# Substitutions in an antibody against a bacterial DUF4258 protein

The target is a bacterial DUF4258 domain-containing protein: MQIVWTKHAQERQQQWEERLRITREEVEAALTNPQQIIVEDDVLVAQIKRGNGLLRVPFVEIGKTRRILTLYWTNQVKRYWQENTDES

The starting binder is an antibody Fv, with heavy-chain and light-chain variable domains: VH: QVQLVQSGAEVKKPGASVKVSCKASGYTFTKYYMHWVRQAPGQGLEWMGYIEAESGDTNYHQNFKDRVTMTRDTSISTAYMELSRLRSDDTAVYYCARGNRGYPLDIGFSPWGQGTTVTVSS VL: DIVMSQSPSSLSASVGDRVTITCKSSQSLYDDGIDFNKLAWYQQKPGKSPKLLIYWAIFLASGVPDRFSGSGSGTDFTLTISSLQPEDFATYYCQQYYSGYTFGQGTKLEIK

Computed backbone of the complex, before any changes:
């Protein structure tokens, strides 16, 4: 699997790195080892628990490539986390 | 299931106004834009404008700017489009259509309401 | 407004045929922030509301059969139906959403 960063996602990652120390490597790890992948409006969202919230990474797949559209952190875990989801 | 259900057909005289409703269900209404698109008989699709459900901010196409008002009521997840000073060439099917959550997640319009036929005749 | 021009205005085809419909924009729809074009394709059957088929020029919307595909970049775009089915009788519209929102004039596909 290859990861491609959009220009917009790179700008967002830099903002989140300053705010919450969310690194580029951490975002890539969320794509290679997601805790959950959610389908939202025909877009995939990789998400992992991080601190008291979620790191959410919207992306698209083209062949073997995952292209990062954006990313954000949210404390709204109950809103987004899928309990008892079987994604295996 | 994400659905948009529109109000029923209207028959109006020239000079009157019409207000079409669009009730949303199955998603968080305030996270999206609501667009309005019309289609005259035998014609193509004509974009009229949008409303941002959260803020109530609107953006109207220049052709409708002086006659259209788009509003919403977030407590009942419903958008409204009102067209005033109706003319016979306003006879069309009027659609609401959900827009995306904004850049960069803007993937076009899905879903669309079933349409509301507005007939303007003397 | 960005002008969208579709070609042809109508066509007739048989079940099983490969069909192409083109759409040209008056300016580029390419967004270098995400590396995709802001173009959608819609299908509208008689008496029904439009249905999203393709977004960002090349991505299939959920529930759309894989015989539909989109291609192109910049100003020139194509919708392809690889093997036409009887239920594909419809009018097809392209739409730009790069700057404002504009639809092509439509292409009516008739099935023999």
């Amino acid at each position: 699997m290859q990861i491609v960063w959009t220009k917009h996602a790179q700008e967002r990652q830099q903002q989140w790195e300053e705010r919450l120390r969310i690194t580029r490597e951490e975002v890539e790890a969320a794509l290679t080892n997601p805790q959950q992948i959610i389908v939202e409006d025909d877009v995939l969202v990789a998400q992992i628990k991080r601190g008291n919230g979620l790191l959410r990474v919207p992306f698209v797949e083209i062949g073997k490539t995952r292209r990062i559209l954006t990313l954000y952190w949210t404390n709204q875990v109950k809103r987004y986390w899928q309990e008892n989801t079987d994604e295996s | 299931q994400v659905q948009l259900v529109q109000s029923g057909a209207e028959v109006k005289k020239p000079g009157a106004s019409v207000k079409v409703s669009c009730k949303a269900s199955g998603y968080t209404f305030t996270k999206y834009y609501m667009h309005w698109v019309r289609q005259a008989p035998g014609q193509g699709l004509e974009w009229m404008g949008y409303i941002e459900a959260e803020s109530g901010d609107t953006n109207y196409h220049q052709n409708f700017k002086d006659r259209v008002t788009m509003t919403r009521d977030t407590s009942i997840s419903t958008a409204y489009m009102e067209l005033s000073r109706l003319r016979s060439d306003d006879t069309a099917v009027y659609y609401c259509a959900r827009g995306n959550r904004g850049y960069p997640l803007d993937i076009g319009f899905s879903p669309w309401g079933q349409g509301t036929t507005v007939t303007v005749s003397s | 407004d960005i002008v969208m021009s579709q070609s042809p205005s109508s066509l007739s085809a048989s079940v099983g045929d490969r069909v192409t419909i083109t759409c040209k924009s008056s300016q580029s729809l390419y967004d270098d922030g995400i590396d995709f074009n802001k173009l959608a394709w819609y299908q509208q059957k008689p008496g029904k509301s439009p249905k999203l088929l393709i977004y960002w020029a090349i991505f299939l919307a959920s529930g759309v059969p894989d015989r539909f595909s989109g291609s192109g970049s910049g100003t020139d775009f194509t919708l392809t139906i690889s093997s036409l089915q009887p239920e594909d009788f419809a009018t097809y519209y392209c739409q730009q959403y790069y700057s404002g929102y504009t639809f092509g004039q439509g292409t009516k596909l008739e099935i023999k």

The site on the target has an acidic stretch, Glu40, Asp41 and Asp42, and a largely nonpolar surface formed by strand residues Val43, Pro58, Val60 and Ile62 with loop residues Leu69 and Thr70. It also takes in Thr6, Lys7, His8, Arg67 and Arg79.

Residues are numbered sequentially along each chain, without an antibody numbering scheme. All structures and binding effects here are computed, not measured. Each mutant is compared with the template, the best design so far.

## The CDR-H3 and CDR-L1 loops

Problem: Does heavy-chain P104Y hurt or help binding to the target?

Solution: It is predicted to hurt badly. Heavy-chain Pro104, in CDR-H3, rests against the target's His8, Leu69 and Thr70, whereas the tyrosine mutant cannot be placed reliably. Proline is compact and restrains the backbone, and tyrosine may spoil both the fit and the loop's shape. Proline stays.

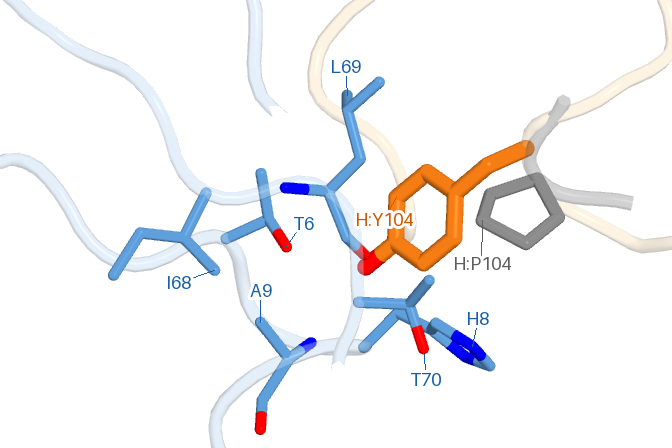
Heavy-chain P104Y is laid onto the template's pose near target His8, Leu69 and Thr70, with the old side chain gray, the new one orange and target residues blue. The close-ups each come from a single predicted structure, whose polar contacts are dashed; the description keeps to bonds found in a majority of the models.

Problem: Does light-chain F36Y compromise recognition of the target?

Solution: Yes, predicted recognition is severely compromised. Light-chain Phe36, in CDR-L1, lies against the target's Val60, Ile62 and Arg67. With tyrosine, no dependable binding mode emerges, perhaps because this mostly nonpolar spot has no room for an added hydroxyl. The template is unchanged.

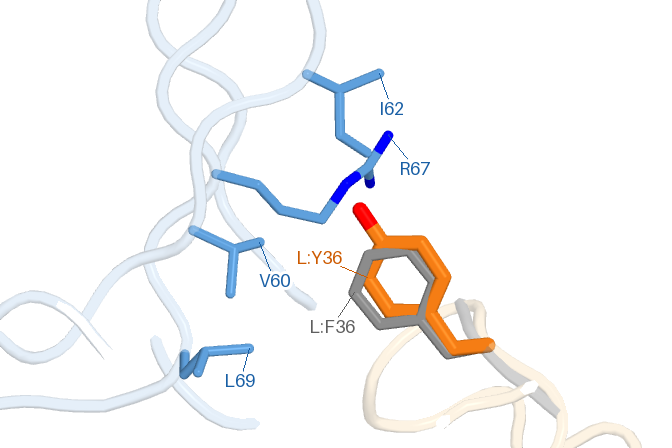
Light-chain F36Y is laid onto the template's pose beside target Val60, Ile62, Arg67 and Leu69.

Problem: Should heavy-chain R101G go into the affinity-maturation round?

Solution: It is optional, since modelled binding seems unaffected. Heavy-chain Arg101, in CDR-H3, forms a salt bridge with the target's Glu40 but also sits near its positively charged Arg56. Glycine makes no lasting contact, so losing an attraction and a repulsion together may even out. The template keeps arginine.

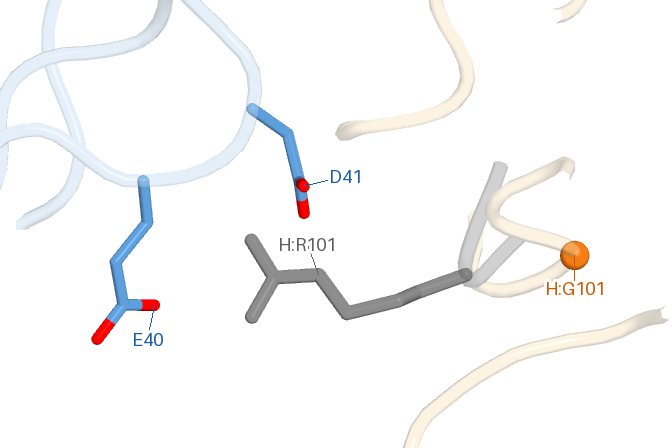
Heavy-chain R101G is shown with target Glu40 and Asp41.

Problem: Is the light-chain I34Q mutant likely to gain or lose affinity?

Solution: It is predicted to lose a great deal. Light-chain Ile34, in CDR-L1, only grazes the target's Thr6 and Arg67, yet glutamine leaves the complex without a trustworthy arrangement. Such slight contacts do not explain the loss, though the branched, nonpolar isoleucine may help shape the loop. It is retained.

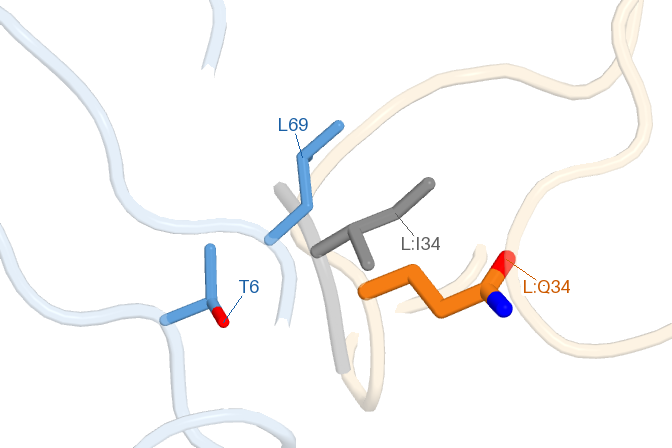
Light-chain I34Q is laid onto the template's pose near target Thr6 and Leu69.

Problem: Does heavy-chain P104L hurt or help binding?

Solution: It hurts predicted binding greatly, and proline again stays. The leucine mutant has no convincing placement to replace proline's fit against the target's His8, Leu69 and Thr70. With both an aromatic and an aliphatic replacement faring poorly, proline's shape probably matters more than hydrophobicity alone.

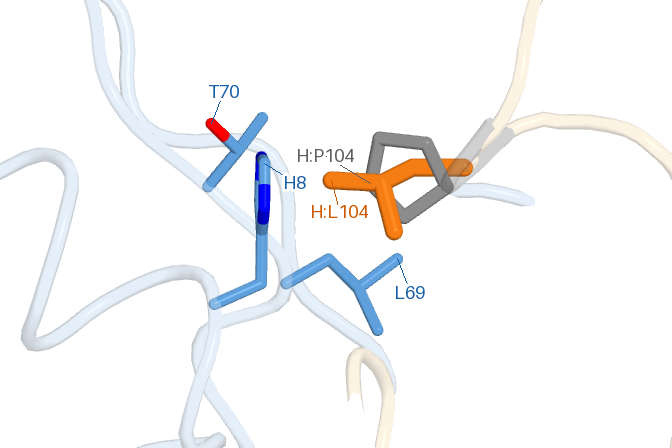
Heavy-chain P104L is shown with target His8, Leu69 and Thr70.

## The acidic loop

Problem: Does light-chain A61K compromise recognition of the target?

Solution: No, predicted recognition improves greatly, and this mutant becomes the template. Light-chain Ala61, in CDR-L2, scarcely reaches the target's Asp42. Lysine lies along that residue and forms salt bridges with both it and target Asp41, so a long, positive side chain appears to suit this acidic loop.

Other shifts may contribute. Heavy-chain Arg101 gains hydrogen bonds to the target backbone at Glu40 and Asp41, while heavy-chain Lys31 leaves the like charge of target Arg79 and pairs with target Glu40.

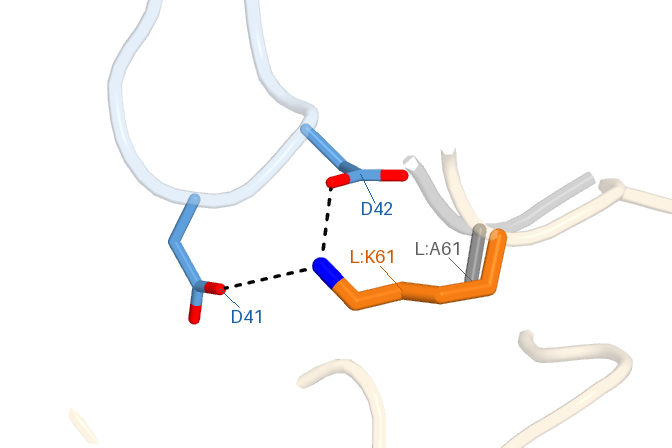
Light-chain A61K is shown with target Asp41 and Asp42.

## Around the target's Leu69 and His8

Problem: Should heavy-chain L105I go into the affinity-maturation round?

Solution: No, it seems to undermine computed binding. Heavy-chain Leu105, in CDR-H3, touches both Pro58 and Leu69 of the target, while isoleucine keeps only Pro58. Branching closer to the backbone may prevent it from spanning the two. Heavy-chain Arg101 also trades its hydrogen bonds to the target backbone for a salt bridge with target Glu40.

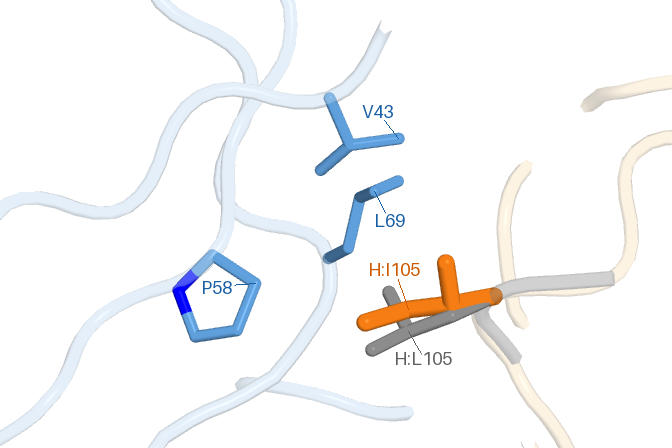
Heavy-chain L105I is shown with target Val43, Pro58 and Leu69.

Problem: Is the light-chain F36L mutant likely to gain or lose affinity?

Solution: It is expected to gain affinity, and it becomes the template. Phenylalanine presses on the target's Val60, Ile62 and Arg67, whereas leucine only brushes Arg67 and Leu69. Light-chain Asp35 swaps its salt bridge with target Arg67 for a backbone hydrogen bond, light-chain Trp56 reaches target Val43, and light-chain Lys61 loses its bridge to target Asp41.

These mixed changes give no clear cause. Since leucine ranks above phenylalanine, and tyrosine far below it, a smaller nonpolar residue may let the neighbouring loops settle better.

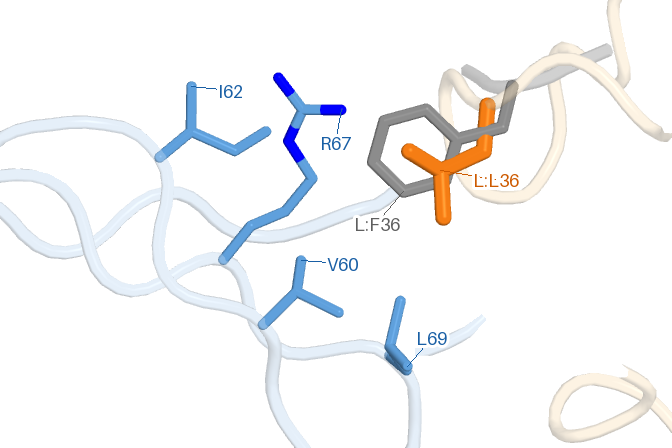
Light-chain F36L is shown with target Val60, Ile62, Arg67 and Leu69.

Problem: Does heavy-chain Y103L hurt or help binding?

Solution: It hurts modelled binding severely and is set aside. Heavy-chain Tyr103, in CDR-H3, leans on the target's His8, while leucine merely skims target Arg79. The binder shifts, separating heavy-chain Pro104 from target Leu69 and costing heavy-chain Arg101 its contacts with target Glu40 and Val43. The flat ring against histidine may hold the whole loop in register.

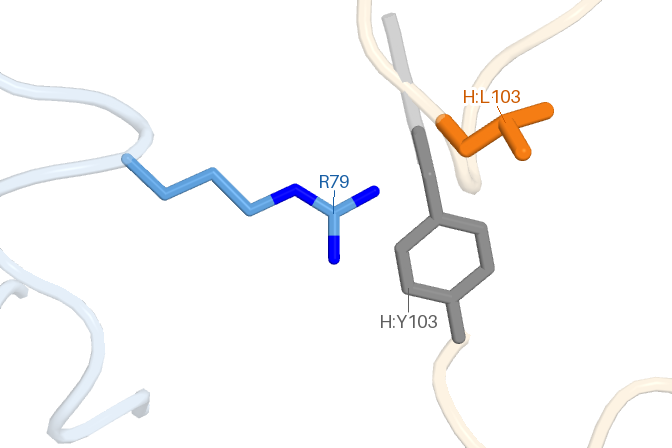
Heavy-chain Y103L is shown near target Arg79, with the old binder laid onto the new pose.

## Where both chains meet the target

Problem: Do heavy-chain R101K and L105W, together with light-chain Y55R, compromise recognition?

Solution: Yes, predicted recognition suffers greatly, and none is kept. Lysine at heavy-chain 101 loses arginine's hold on the target's Glu40, Asp41 and Val43. Tryptophan at heavy-chain 105 keeps target Pro58 but exchanges Leu69 for Val43 and Thr70. Arginine at light-chain 55, in the framework, preserves tyrosine's packing and hydrogen bond with target Asp42, although light-chain Lys61 stops packing there. No one substitution can be singled out as the cause.

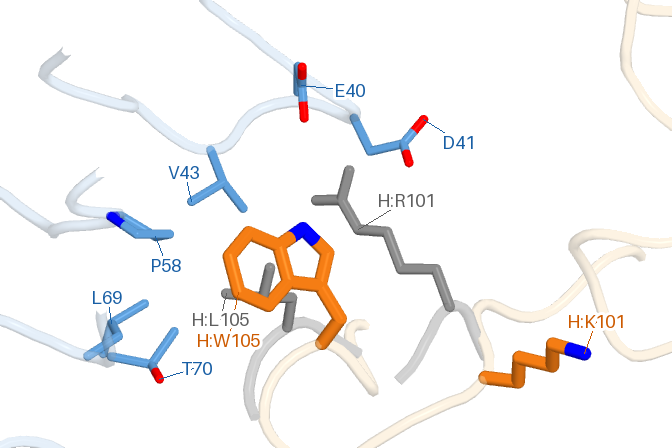
Heavy-chain L105W and R101K are shown with target Glu40, Asp41, Val43, Pro58, Leu69 and Thr70.

Problem: Should heavy-chain K31D, with light-chain K38L and F59I, go into the affinity-maturation round?

Solution: Yes, the set seems to boost predicted binding, and all three enter the template. Before the change, heavy-chain Lys31 in CDR-H1 is once more near the target's Arg79, and aspartate turns that repulsion into a salt bridge. Light-chain position 38 has no stable target contact as lysine or leucine. In CDR-L2, light-chain Ile59 keeps phenylalanine's contact with target Val60 but not with Ile62.

Elsewhere, light-chain Ile34 settles against target Thr6, light-chain Tyr55 adds a hydrogen bond to target Asp42, and light-chain Trp56 leaves target Val43. The charge reversal is a plausible contributor, but it is not tested alone, so the credit belongs to the set.

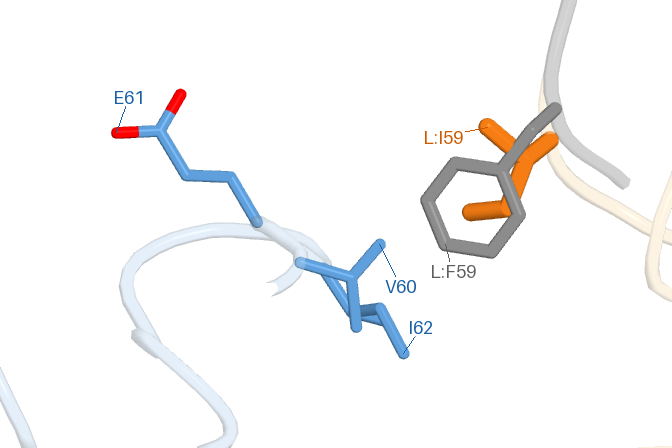
Light-chain F59I is shown with target Val60, Glu61 and Ile62.

## The CDR-H3 and CDR-L2 loops

Problem: Is the heavy-chain I107M mutant likely to gain or lose affinity?

Solution: It is expected to lose affinity, so isoleucine stays. Heavy-chain Ile107, in CDR-H3, sits against the target's Asp41, and methionine extends to Val43 as well. Light-chain Lys61 regains its bridge to target Asp41, but heavy-chain Tyr32 loses its hydrogen bond to that residue. Light-chain Tyr55 also loses its bond to the target's Asp42 backbone, and light-chain Ile59 leaves target Val60. The longer side chain may gain its contact by displacing others.

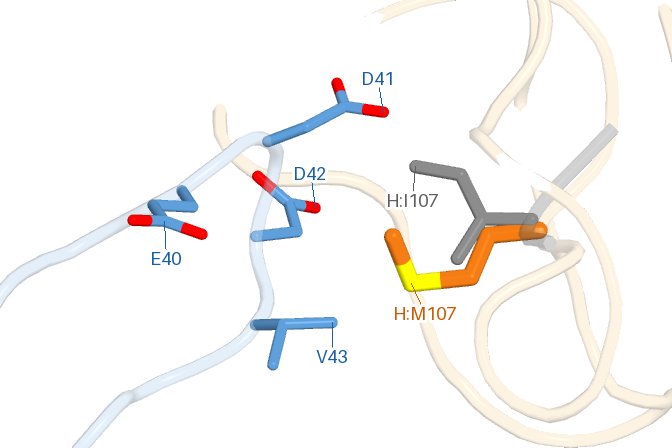
Heavy-chain I107M is shown with target Glu40, Asp41, Asp42 and Val43.

Problem: Do heavy-chain G102S, Y103L and L105F together hurt or help binding?

Solution: They are predicted to hurt greatly, and the template stands. Heavy-chain Ser102, like glycine, makes no persistent contact. Heavy-chain Leu103 meets target Tyr72 instead of His8, and heavy-chain Phe105 meets target His8 instead of Pro58 and Leu69. Light-chain Ile34 also loses contacts with target Thr6 and Arg67. The result agrees with the earlier cost of Y103L, though the other substitutions may add to it.

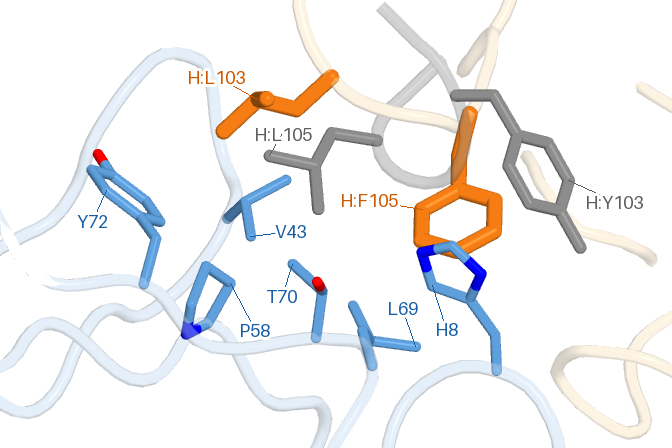
Heavy-chain L105F and Y103L are shown with target residues including His8, Pro58, Leu69 and Tyr72.

Problem: Does heavy-chain L105F alone compromise recognition?

Solution: Yes, modelled recognition is compromised, so leucine remains. Phenylalanine keeps the target's Pro58 and adds Val43 and Thr70, but gives up Leu69. Light-chain Ile34 also loses its backbone hydrogen bond to target Arg67. Every replacement for heavy-chain Leu105 loses target Leu69, which suggests that reaching this residue matters more than covering extra surface.

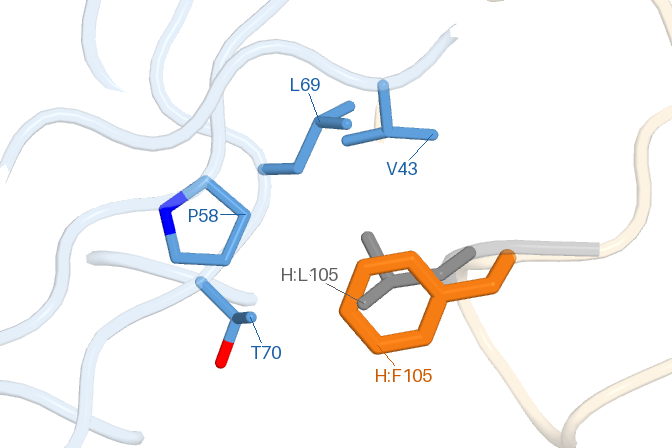
Heavy-chain L105F is shown with target Val43, Pro58, Leu69 and Thr70.

Problem: Should light-chain S62N go into the affinity-maturation round?

Solution: It is optional, as predicted binding seems unaffected. Light-chain Ser62, in CDR-L2, hydrogen-bonds to the target's Asp42 through both backbone and side chain. Asparagine does the same and adds some packing, apparently to little effect. The template keeps serine.

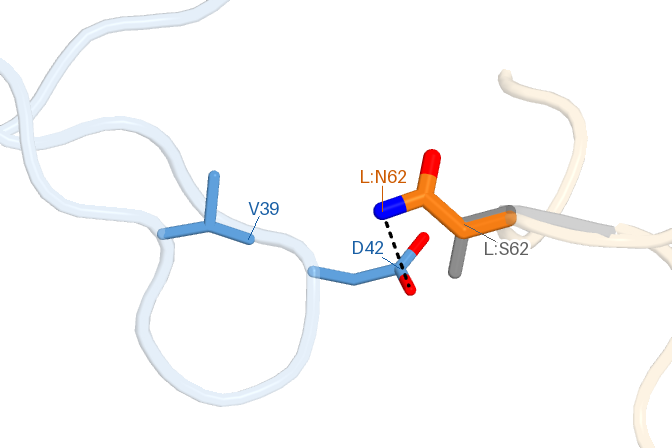
Light-chain S62N is shown with target Val39 and Asp42.

## The whole interface

The best design carries heavy-chain K31D and light-chain F36L, K38L, F59I and A61K. It has a confidently modelled interface and is predicted to bind far better than the start.

Its sequence is: VH: QVQLVQSGAEVKKPGASVKVSCKASGYTFTDYYMHWVRQAPGQGLEWMGYIEAESGDTNYHQNFKDRVTMTRDTSISTAYMELSRLRSDDTAVYYCARGNRGYPLDIGFSPWGQGTTVTVSS VL: DIVMSQSPSSLSASVGDRVTITCKSSQSLYDDGIDLNLLAWYQQKPGKSPKLLIYWAIILKSGVPDRFSGSGSGTDFTLTISSLQPEDFATYYCQQYYSGYTFGQGTKLEIK

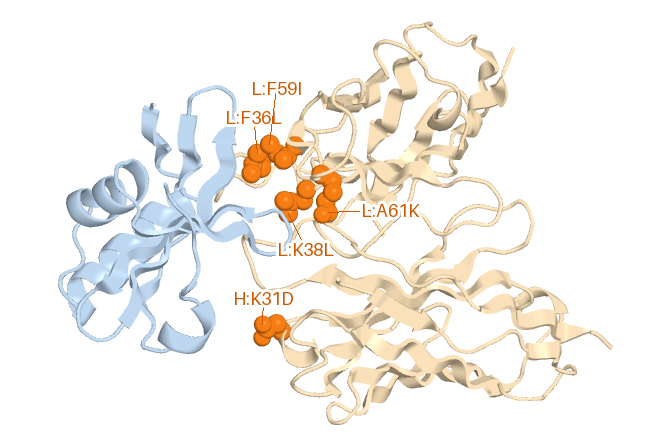
The final complex shows the target in pale blue and the binder in pale orange, with side chains that differ from the start as orange spheres.

The predictions favor positive charges and hydrogen-bond donors around the target's acidic loop. Heavy-chain Tyr32, Arg98 and Arg101 engage target Asp41, while light-chain Tyr55, Lys61 and Ser62 engage target Asp42. Lysine at light-chain 61 has the clearest support. Light-chain 62 also accepts asparagine, and heavy-chain 101 tolerates glycine in the starting design. Opposite target Arg79, an acidic residue at heavy-chain 31 appears suitable, though the evidence comes from a combined mutant.

Around the target's His8 and nonpolar surface, they favor precise shapes: an aromatic ring at heavy-chain 103, proline at 104 and a leucine at 105 that spans target Pro58 and Leu69. Light-chain Gly33 pairs with the target backbone at Lys7 and His8, and light-chain Ile34, Trp56, Ile58 and Ile59 supply nonpolar packing. Leucine is preferred to either aromatic residue tried at light-chain 36.

The changes to avoid, by these predictions, are a polar replacement such as glutamine at light-chain 34, loss of the ring at heavy-chain 103, and longer or bulkier side chains at light-chain 36 or heavy-chain 104, 105 and 107.